Substitutions in an antibody Fv against a Clostridium YozE domain

This site mixes greasy side chains with charged helices and a polar loop, so a binder must cover hydrophobic surface while satisfying the polar groups beside it. The target is a YozE SAM-like domain-containing protein from Clostridium, possibly just one domain of it. All structures and outcomes here are model predictions, not experimental results.

Target sequence: MNRIILVDEKTTFRQWIVKSYLDNNPRGDLARDVLKDVNFPNTHDYSEMVDYLRYKKACKEAMDVFRSSYRTFAKLKGLD

Starting Fv: VH: QVQLVQSGGEVKKPGASVKVSCKASGYTITKYSTSWVRQAPGQGLEWMGWIIKRIDDENYEQKFQGRVTMTTDTSTGTAYMELRSLTSDDTAVYYCARRDIDGLSGIDIWAFDVWGQGTTVTVSS VL: DIQLTQSPDSLAVSLGERATINCKSSQSLLHRSYKRSVLAWYQQKPGQPPKLLIYWASTRASGVPDRFSGSGSGTDFTLTISSLQAEDVAVYYCQQSYTKLFTFGGGTKVDIK

Numbering runs sequentially along each chain, not by an antibody scheme. Binder residues carry VH or VL, and all others belong to the target. Each step modifies the current lead, initially the starting Fv, and is compared with it.

Step 1 is VH D102Y in CDR-H3, where the aspartate rests against R32. For predicted binding to the target, the substitution is inconsequential. Tyrosine keeps that contact and reaches L35, while VH R54 comes near the similarly charged R14. These changes may offset each other, and the lead stays.

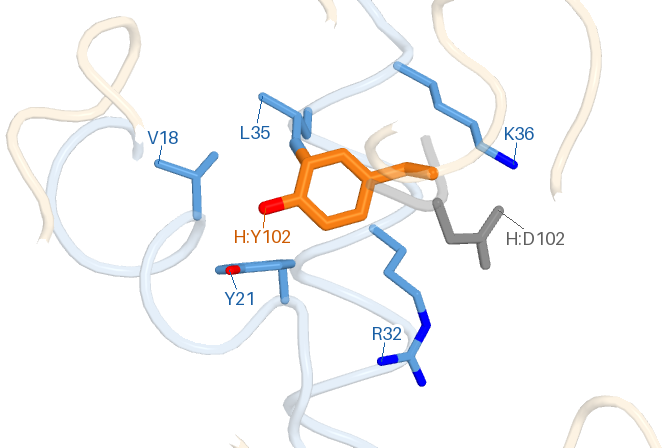
VH D102Y near target R32, L35 and K36, with the old side chain gray, the new one orange and target residues blue. Throughout, dashed lines are the polar contacts of just the one model drawn; the discussion ignores those that don't recur across predictions.

Step 2 is VL L30S in CDR-L1, where the leucine's backbone hydrogen-bonds to N24. Following this substitution, the complex shows essentially unchanged predicted binding. Serine keeps the bond, which presumably depends little on the side chain. Leucine stays.

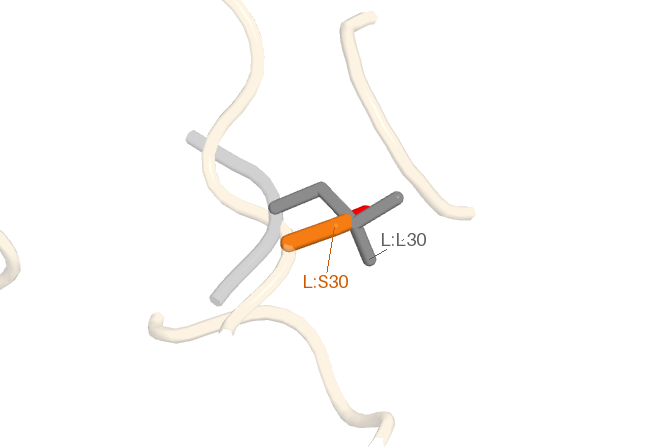
VL L30S, with no target residue close enough to be drawn.

Step 3 tries VL S33N at a serine that hydrogen-bonds to D29. Once it is introduced, the modelled interaction weakens. No reliable bound arrangement emerges, but the longer amide may fit poorly where a short hydroxyl meets the carboxylate. Serine stays.

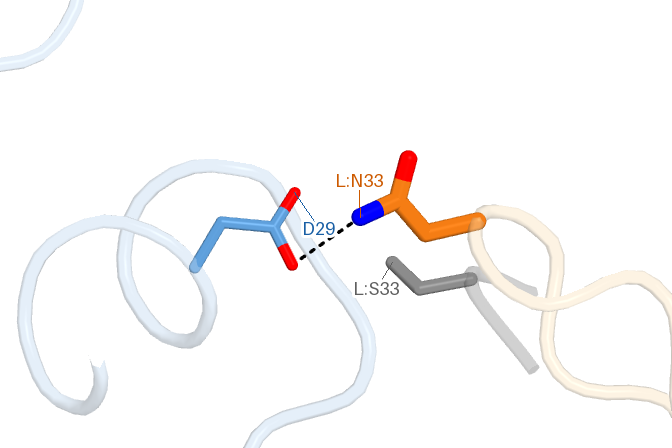
VL S33N beside target D29.

Step 4 combines VH D102W and VL H31T, whose original residues touch R32 and N24, respectively. For predicted binding, the pair is harmful and is dropped. The binder cannot be placed with confidence, and this step alone cannot apportion the loss.

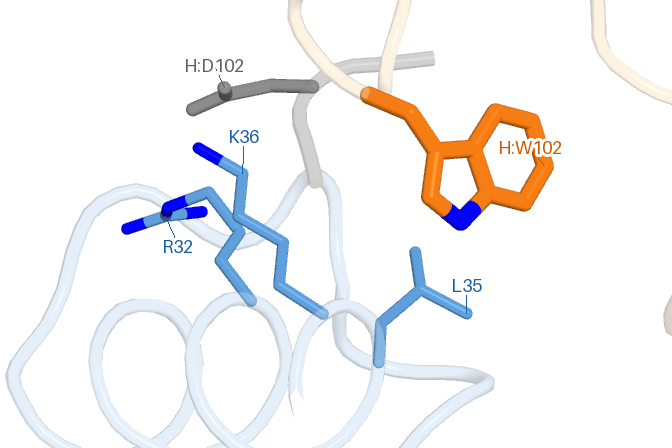
VH D102W near target R32, L35 and K36.

Step 5 is VL Y98L in CDR-L3, where the tyrosine lies against N24 and hydrogen-bonds to it. Following the substitution, the complex shows improved predicted binding and becomes the current lead. Leucine still touches N24 but cannot make that bond. The contacts do not explain the gain, though a smaller side chain might fit more easily.

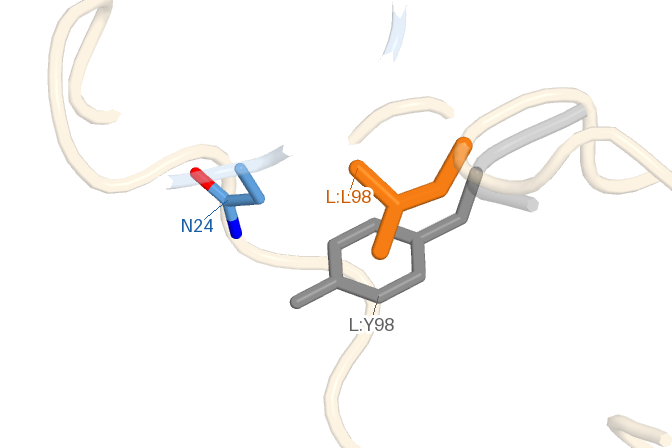
VL Y98L beside target N24.

Step 6 makes VH R99F at a CDR-H3 arginine that only grazes L22. Once it is introduced, the modelled interaction persists about as before. Phenylalanine finds no lasting partner, and VH W110 replaces VH D102 against R32. The ring apparently adds no useful burial, and arginine stays.

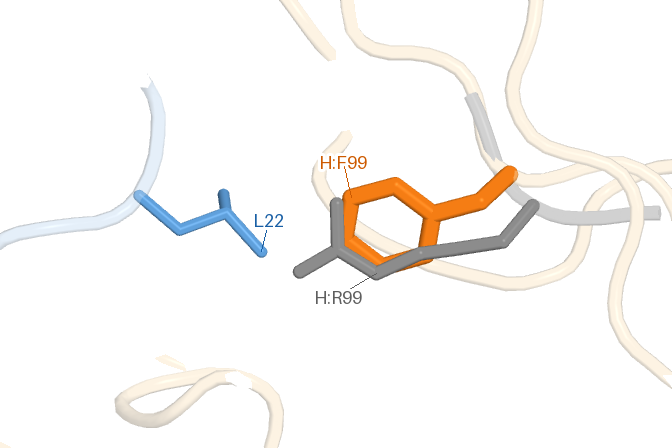
VH R99F near target L22.

Step 7 is VL R32M. The arginine lies along N24, N25 and P26, forms a salt bridge with D29 and hydrogen-bonds to N24 through its backbone. For predicted binding, the substitution is inconsequential. Methionine retains only the N24 contacts, backbone bond included, suggesting that the salt bridge is dispensable here. The lead stays.

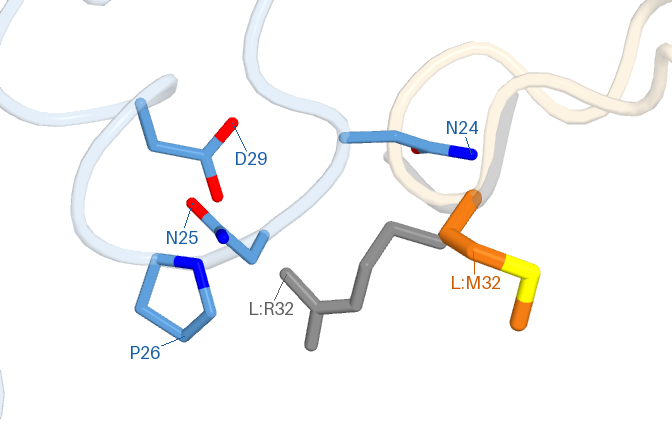
VL R32M near target N24, N25, P26 and D29.

Step 8 pairs VH I55Y with VH G103D. The CDR-H2 isoleucine nestles against V18 and Y21, and the CDR-H3 glycine brushes K36. Following these substitutions, the complex shows severely impaired predicted binding, and both are dropped. No dependable binding geometry results. A bulky ring or the loss of glycine's flexibility could be responsible.

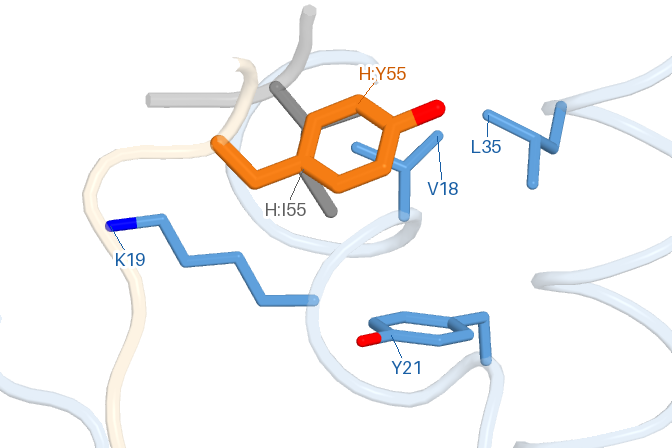
VH I55Y near target V18, K19, Y21 and L35.

Step 9 tries VH I55T alone, at the same isoleucine against V18 and Y21. Once it is introduced, the modelled interaction weakens sharply, and the binder's placement is uncertain. Threonine is also branched but is smaller and polar, so this patch probably needs a well-fitted hydrocarbon. Isoleucine stays.

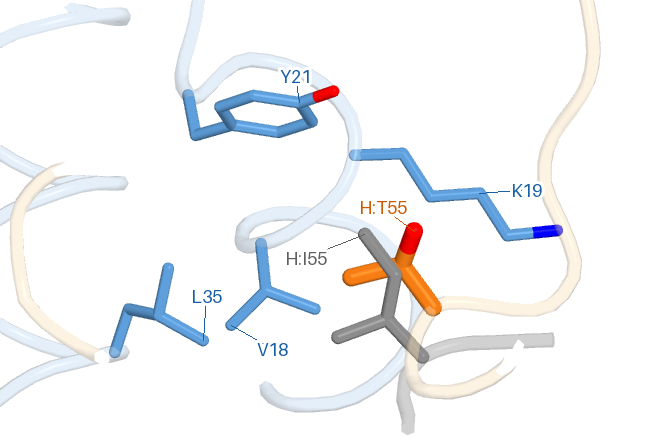
VH I55T near target V18, K19, Y21 and L35.

Step 10 is VH I52F in CDR-H2, where the isoleucine contacts Y21. For predicted binding, the substitution is beneficial and enters the lead. Phenylalanine spans Y21 and L35. VH R54 now touches L35 and hydrogen-bonds to its backbone, VH W110 meets R32, and VH L104 leaves L35. The larger ring likely covers this hydrophobic surface more fully.

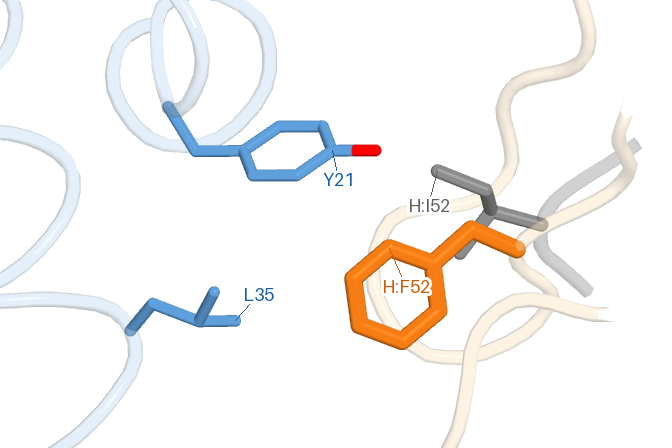
VH I52F beside target Y21 and L35.

Step 11 makes VL K100Y in CDR-L3, where the lysine lies against L22. Following the substitution, the complex shows improved predicted binding and becomes the current lead. Tyrosine contacts R3, S20, L22 and D23, and hydrogen-bonds to the D23 side chain and the backbone of K19, S20, L22 and D23. VH I55 also reaches K19. A broad ring with a polar tip seems well suited to this exposed backbone.

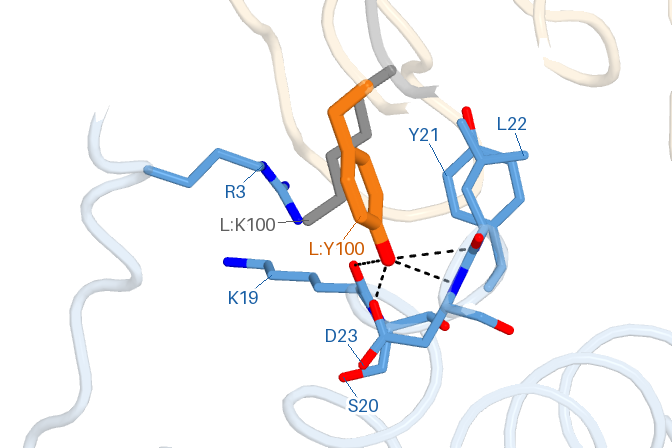
VL K100Y among target R3, K19, S20, L22 and D23.

Step 12 is VL L101S, at a leucine with no persistent target contact. Once it is introduced, the modelled interaction weakens. Serine finds no partner either, and neighbouring VL Y100 loses its hold on S20 and the K19 backbone, although VH W50 gains L22 and VH D56 gains K19. Leucine may support the loop's shape, and it stays.

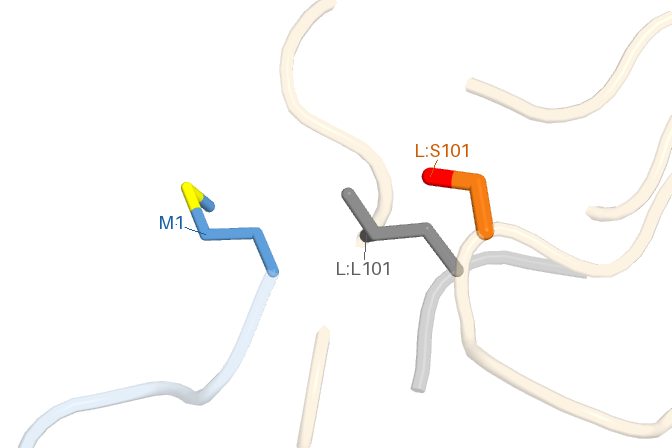
VL L101S near target M1.

Step 13 tries VL H31G, removing a histidine that rests against N24. For predicted binding, the substitution is harmful and is dropped. Glycine scarcely reaches N24, VL L98 also loses it, and VH R54 loses its bond to L35, while VL Y34 gains one to K36. A side chain long enough to engage N24 appears to matter.

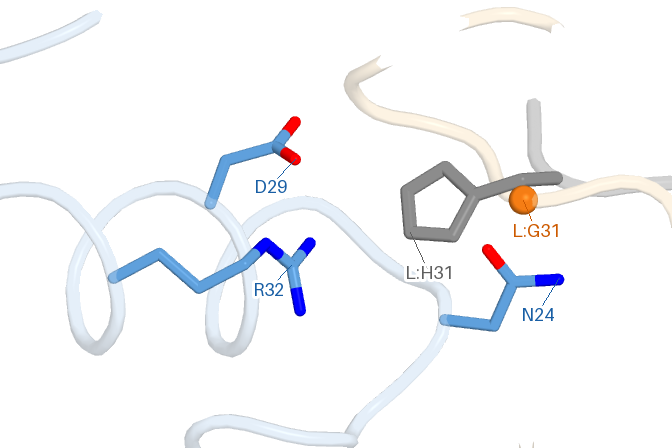
VL H31G near target N24, D29 and R32.

Step 14 is VH D57K in CDR-H2, where the aspartate forms a salt bridge with R3 and touches K19. Following the substitution, the complex shows severely impaired predicted binding. No trustworthy docking is obtained, but a positive charge facing these basic residues would plausibly be repelled. Aspartate stays.

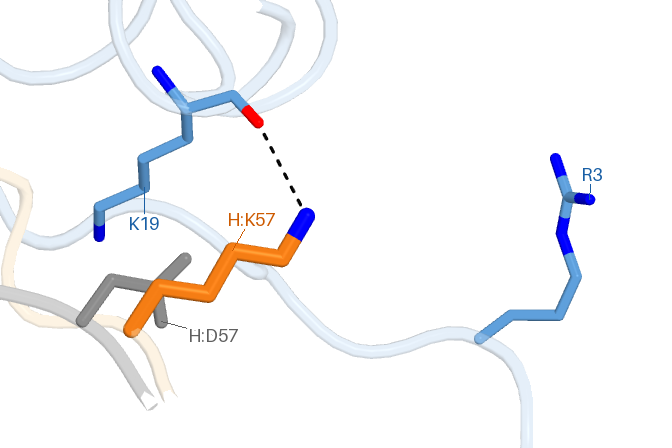
VH D57K near target R3 and K19.

Step 15 combines VH N59D and VL R32S. The asparagine skims R3, and the arginine lies against N24 with a backbone hydrogen bond to it. Once both are introduced, the modelled interaction weakens, so neither is kept. The aspartate forms a salt bridge with R3, serine adds a bond to N24, and the VH D56 backbone bonds to K19. However, VH F52 loses L35 and VL Y100 loses its bonds to K19 and S20. Those losses may outweigh the gains, but neither substitution can be singled out.

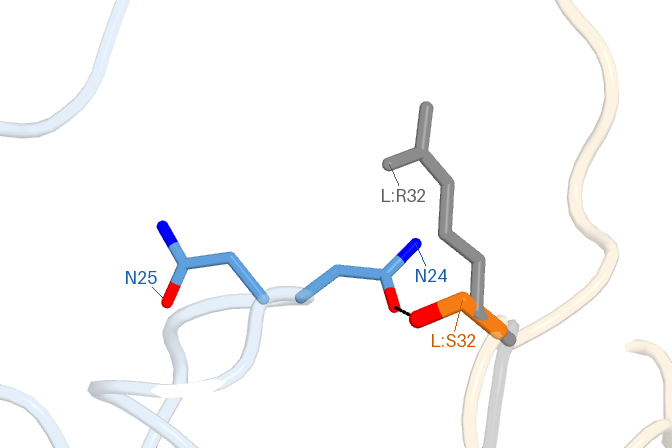
VL R32S beside target N24 and N25.

Step 16 tries VL H31T alone, at the histidine against N24. For predicted binding, the substitution is harmful and is dropped. Threonine makes only marginal contact with N24, and VL R32 no longer rests against it. Like glycine, threonine is probably too short, which may also bear on step 4.

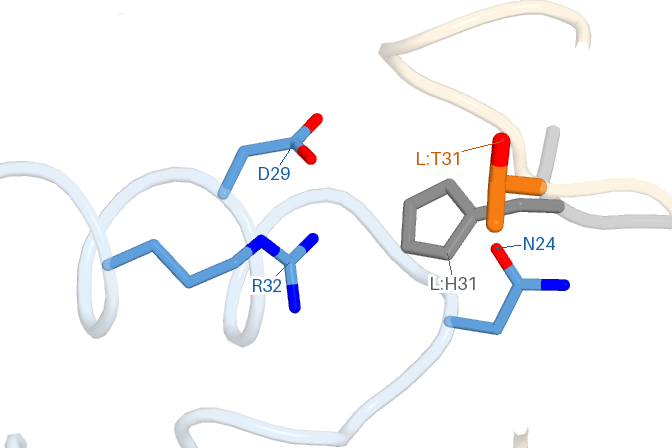
VL H31T near target N24, D29 and R32.

Step 17 pairs VH F52W with VL H31Q. The phenylalanine covers Y21 and L35, and the histidine touches N24. Following these substitutions, the complex shows improved predicted binding, and both enter the lead. Tryptophan keeps both partners, and glutamine hydrogen-bonds to N24. The VH D56 backbone bonds to K19, while VH I55 and VL Y100 let go of K19 and VL L98 leaves N24. The broader ring, the long amide or both could account for the gain.

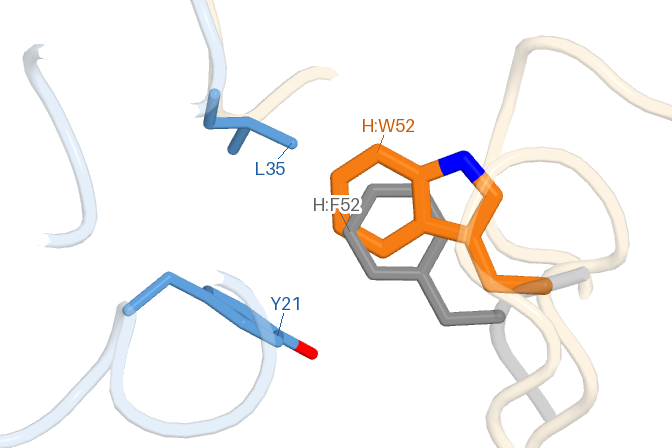
VH F52W beside target Y21 and L35.

Step 18 combines VH D102L with the reversion VL Y100K. The aspartate now touches L35 and K36, and the tyrosine engages R3, S20, L22 and D23. Once both are introduced, the modelled interaction weakens sharply, and both are dropped. Leucine keeps only L35, lysine keeps L22 and bonds to the K19 backbone, and VH D57 loses its salt bridge with R3. Given step 11, removing the tyrosine probably contributes, though leucine's share is unknown.

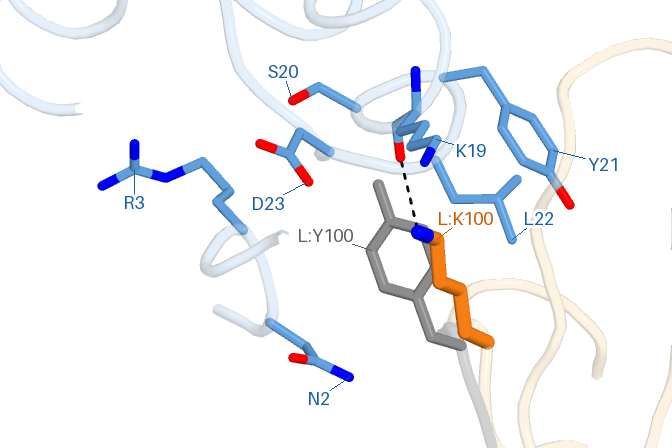
VL Y100K among target R3, K19, S20, L22 and D23.

The best design overall comes from step 17 and carries VH I52W with VL H31Q, VL Y98L and VL K100Y. Its predicted binding is far better than that of the starting Fv, and its interface is modelled with confidence.

Final Fv: VH: QVQLVQSGGEVKKPGASVKVSCKASGYTITKYSTSWVRQAPGQGLEWMGWIWKRIDDENYEQKFQGRVTMTTDTSTGTAYMELRSLTSDDTAVYYCARRDIDGLSGIDIWAFDVWGQGTTVTVSS VL: DIQLTQSPDSLAVSLGERATINCKSSQSLLQRSYKRSVLAWYQQKPGQPPKLLIYWASTRASGVPDRFSGSGSGTDFTLTISSLQAEDVAVYYCQQSLTYLFTFGGGTKVDIK

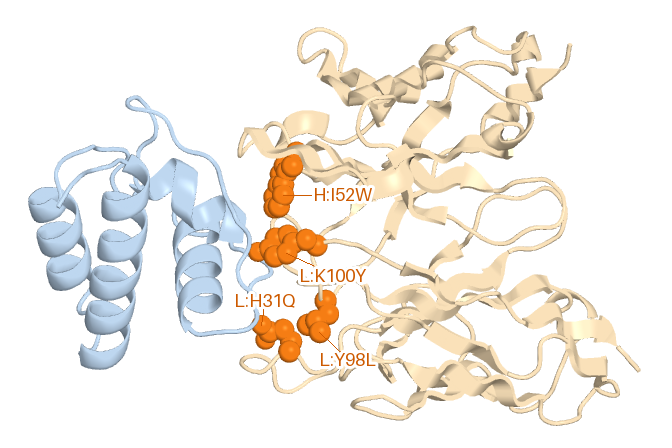
The final complex, with the target pale blue, the binder pale orange and side chains that differ from the start as orange spheres.

Against this target, the predictions favor hydrophobic cover of V18, Y21 and L35, with an aromatic ring at VH 52 and isoleucine at VH 55. Nearby, VH W50, VH I101, VH W110 and VL F102 surround L22 in the model, though these positions are untested. Tyrosine at VL 100 is favored for the stretch from S20 to D23, apparently supported by VL L101.

On the polar surfaces, the predictions favor aspartate at VH 57 facing R3 and K19, serine at VL 33 facing D29, and a side chain at VL 31 long enough to reach N24, such as histidine or glutamine. Leucine is preferred to tyrosine at VL 98, while VL 30, VL 32, VH 99 and VH 102 each tolerate a single substitution without gain. The changes to avoid are a positive charge at VH 57, a small polar residue at VH 55 or VL 101, a short side chain at VL 31, asparagine at VL 33, and new polar contacts that come at the expense of those made by VH 52 and VL 100.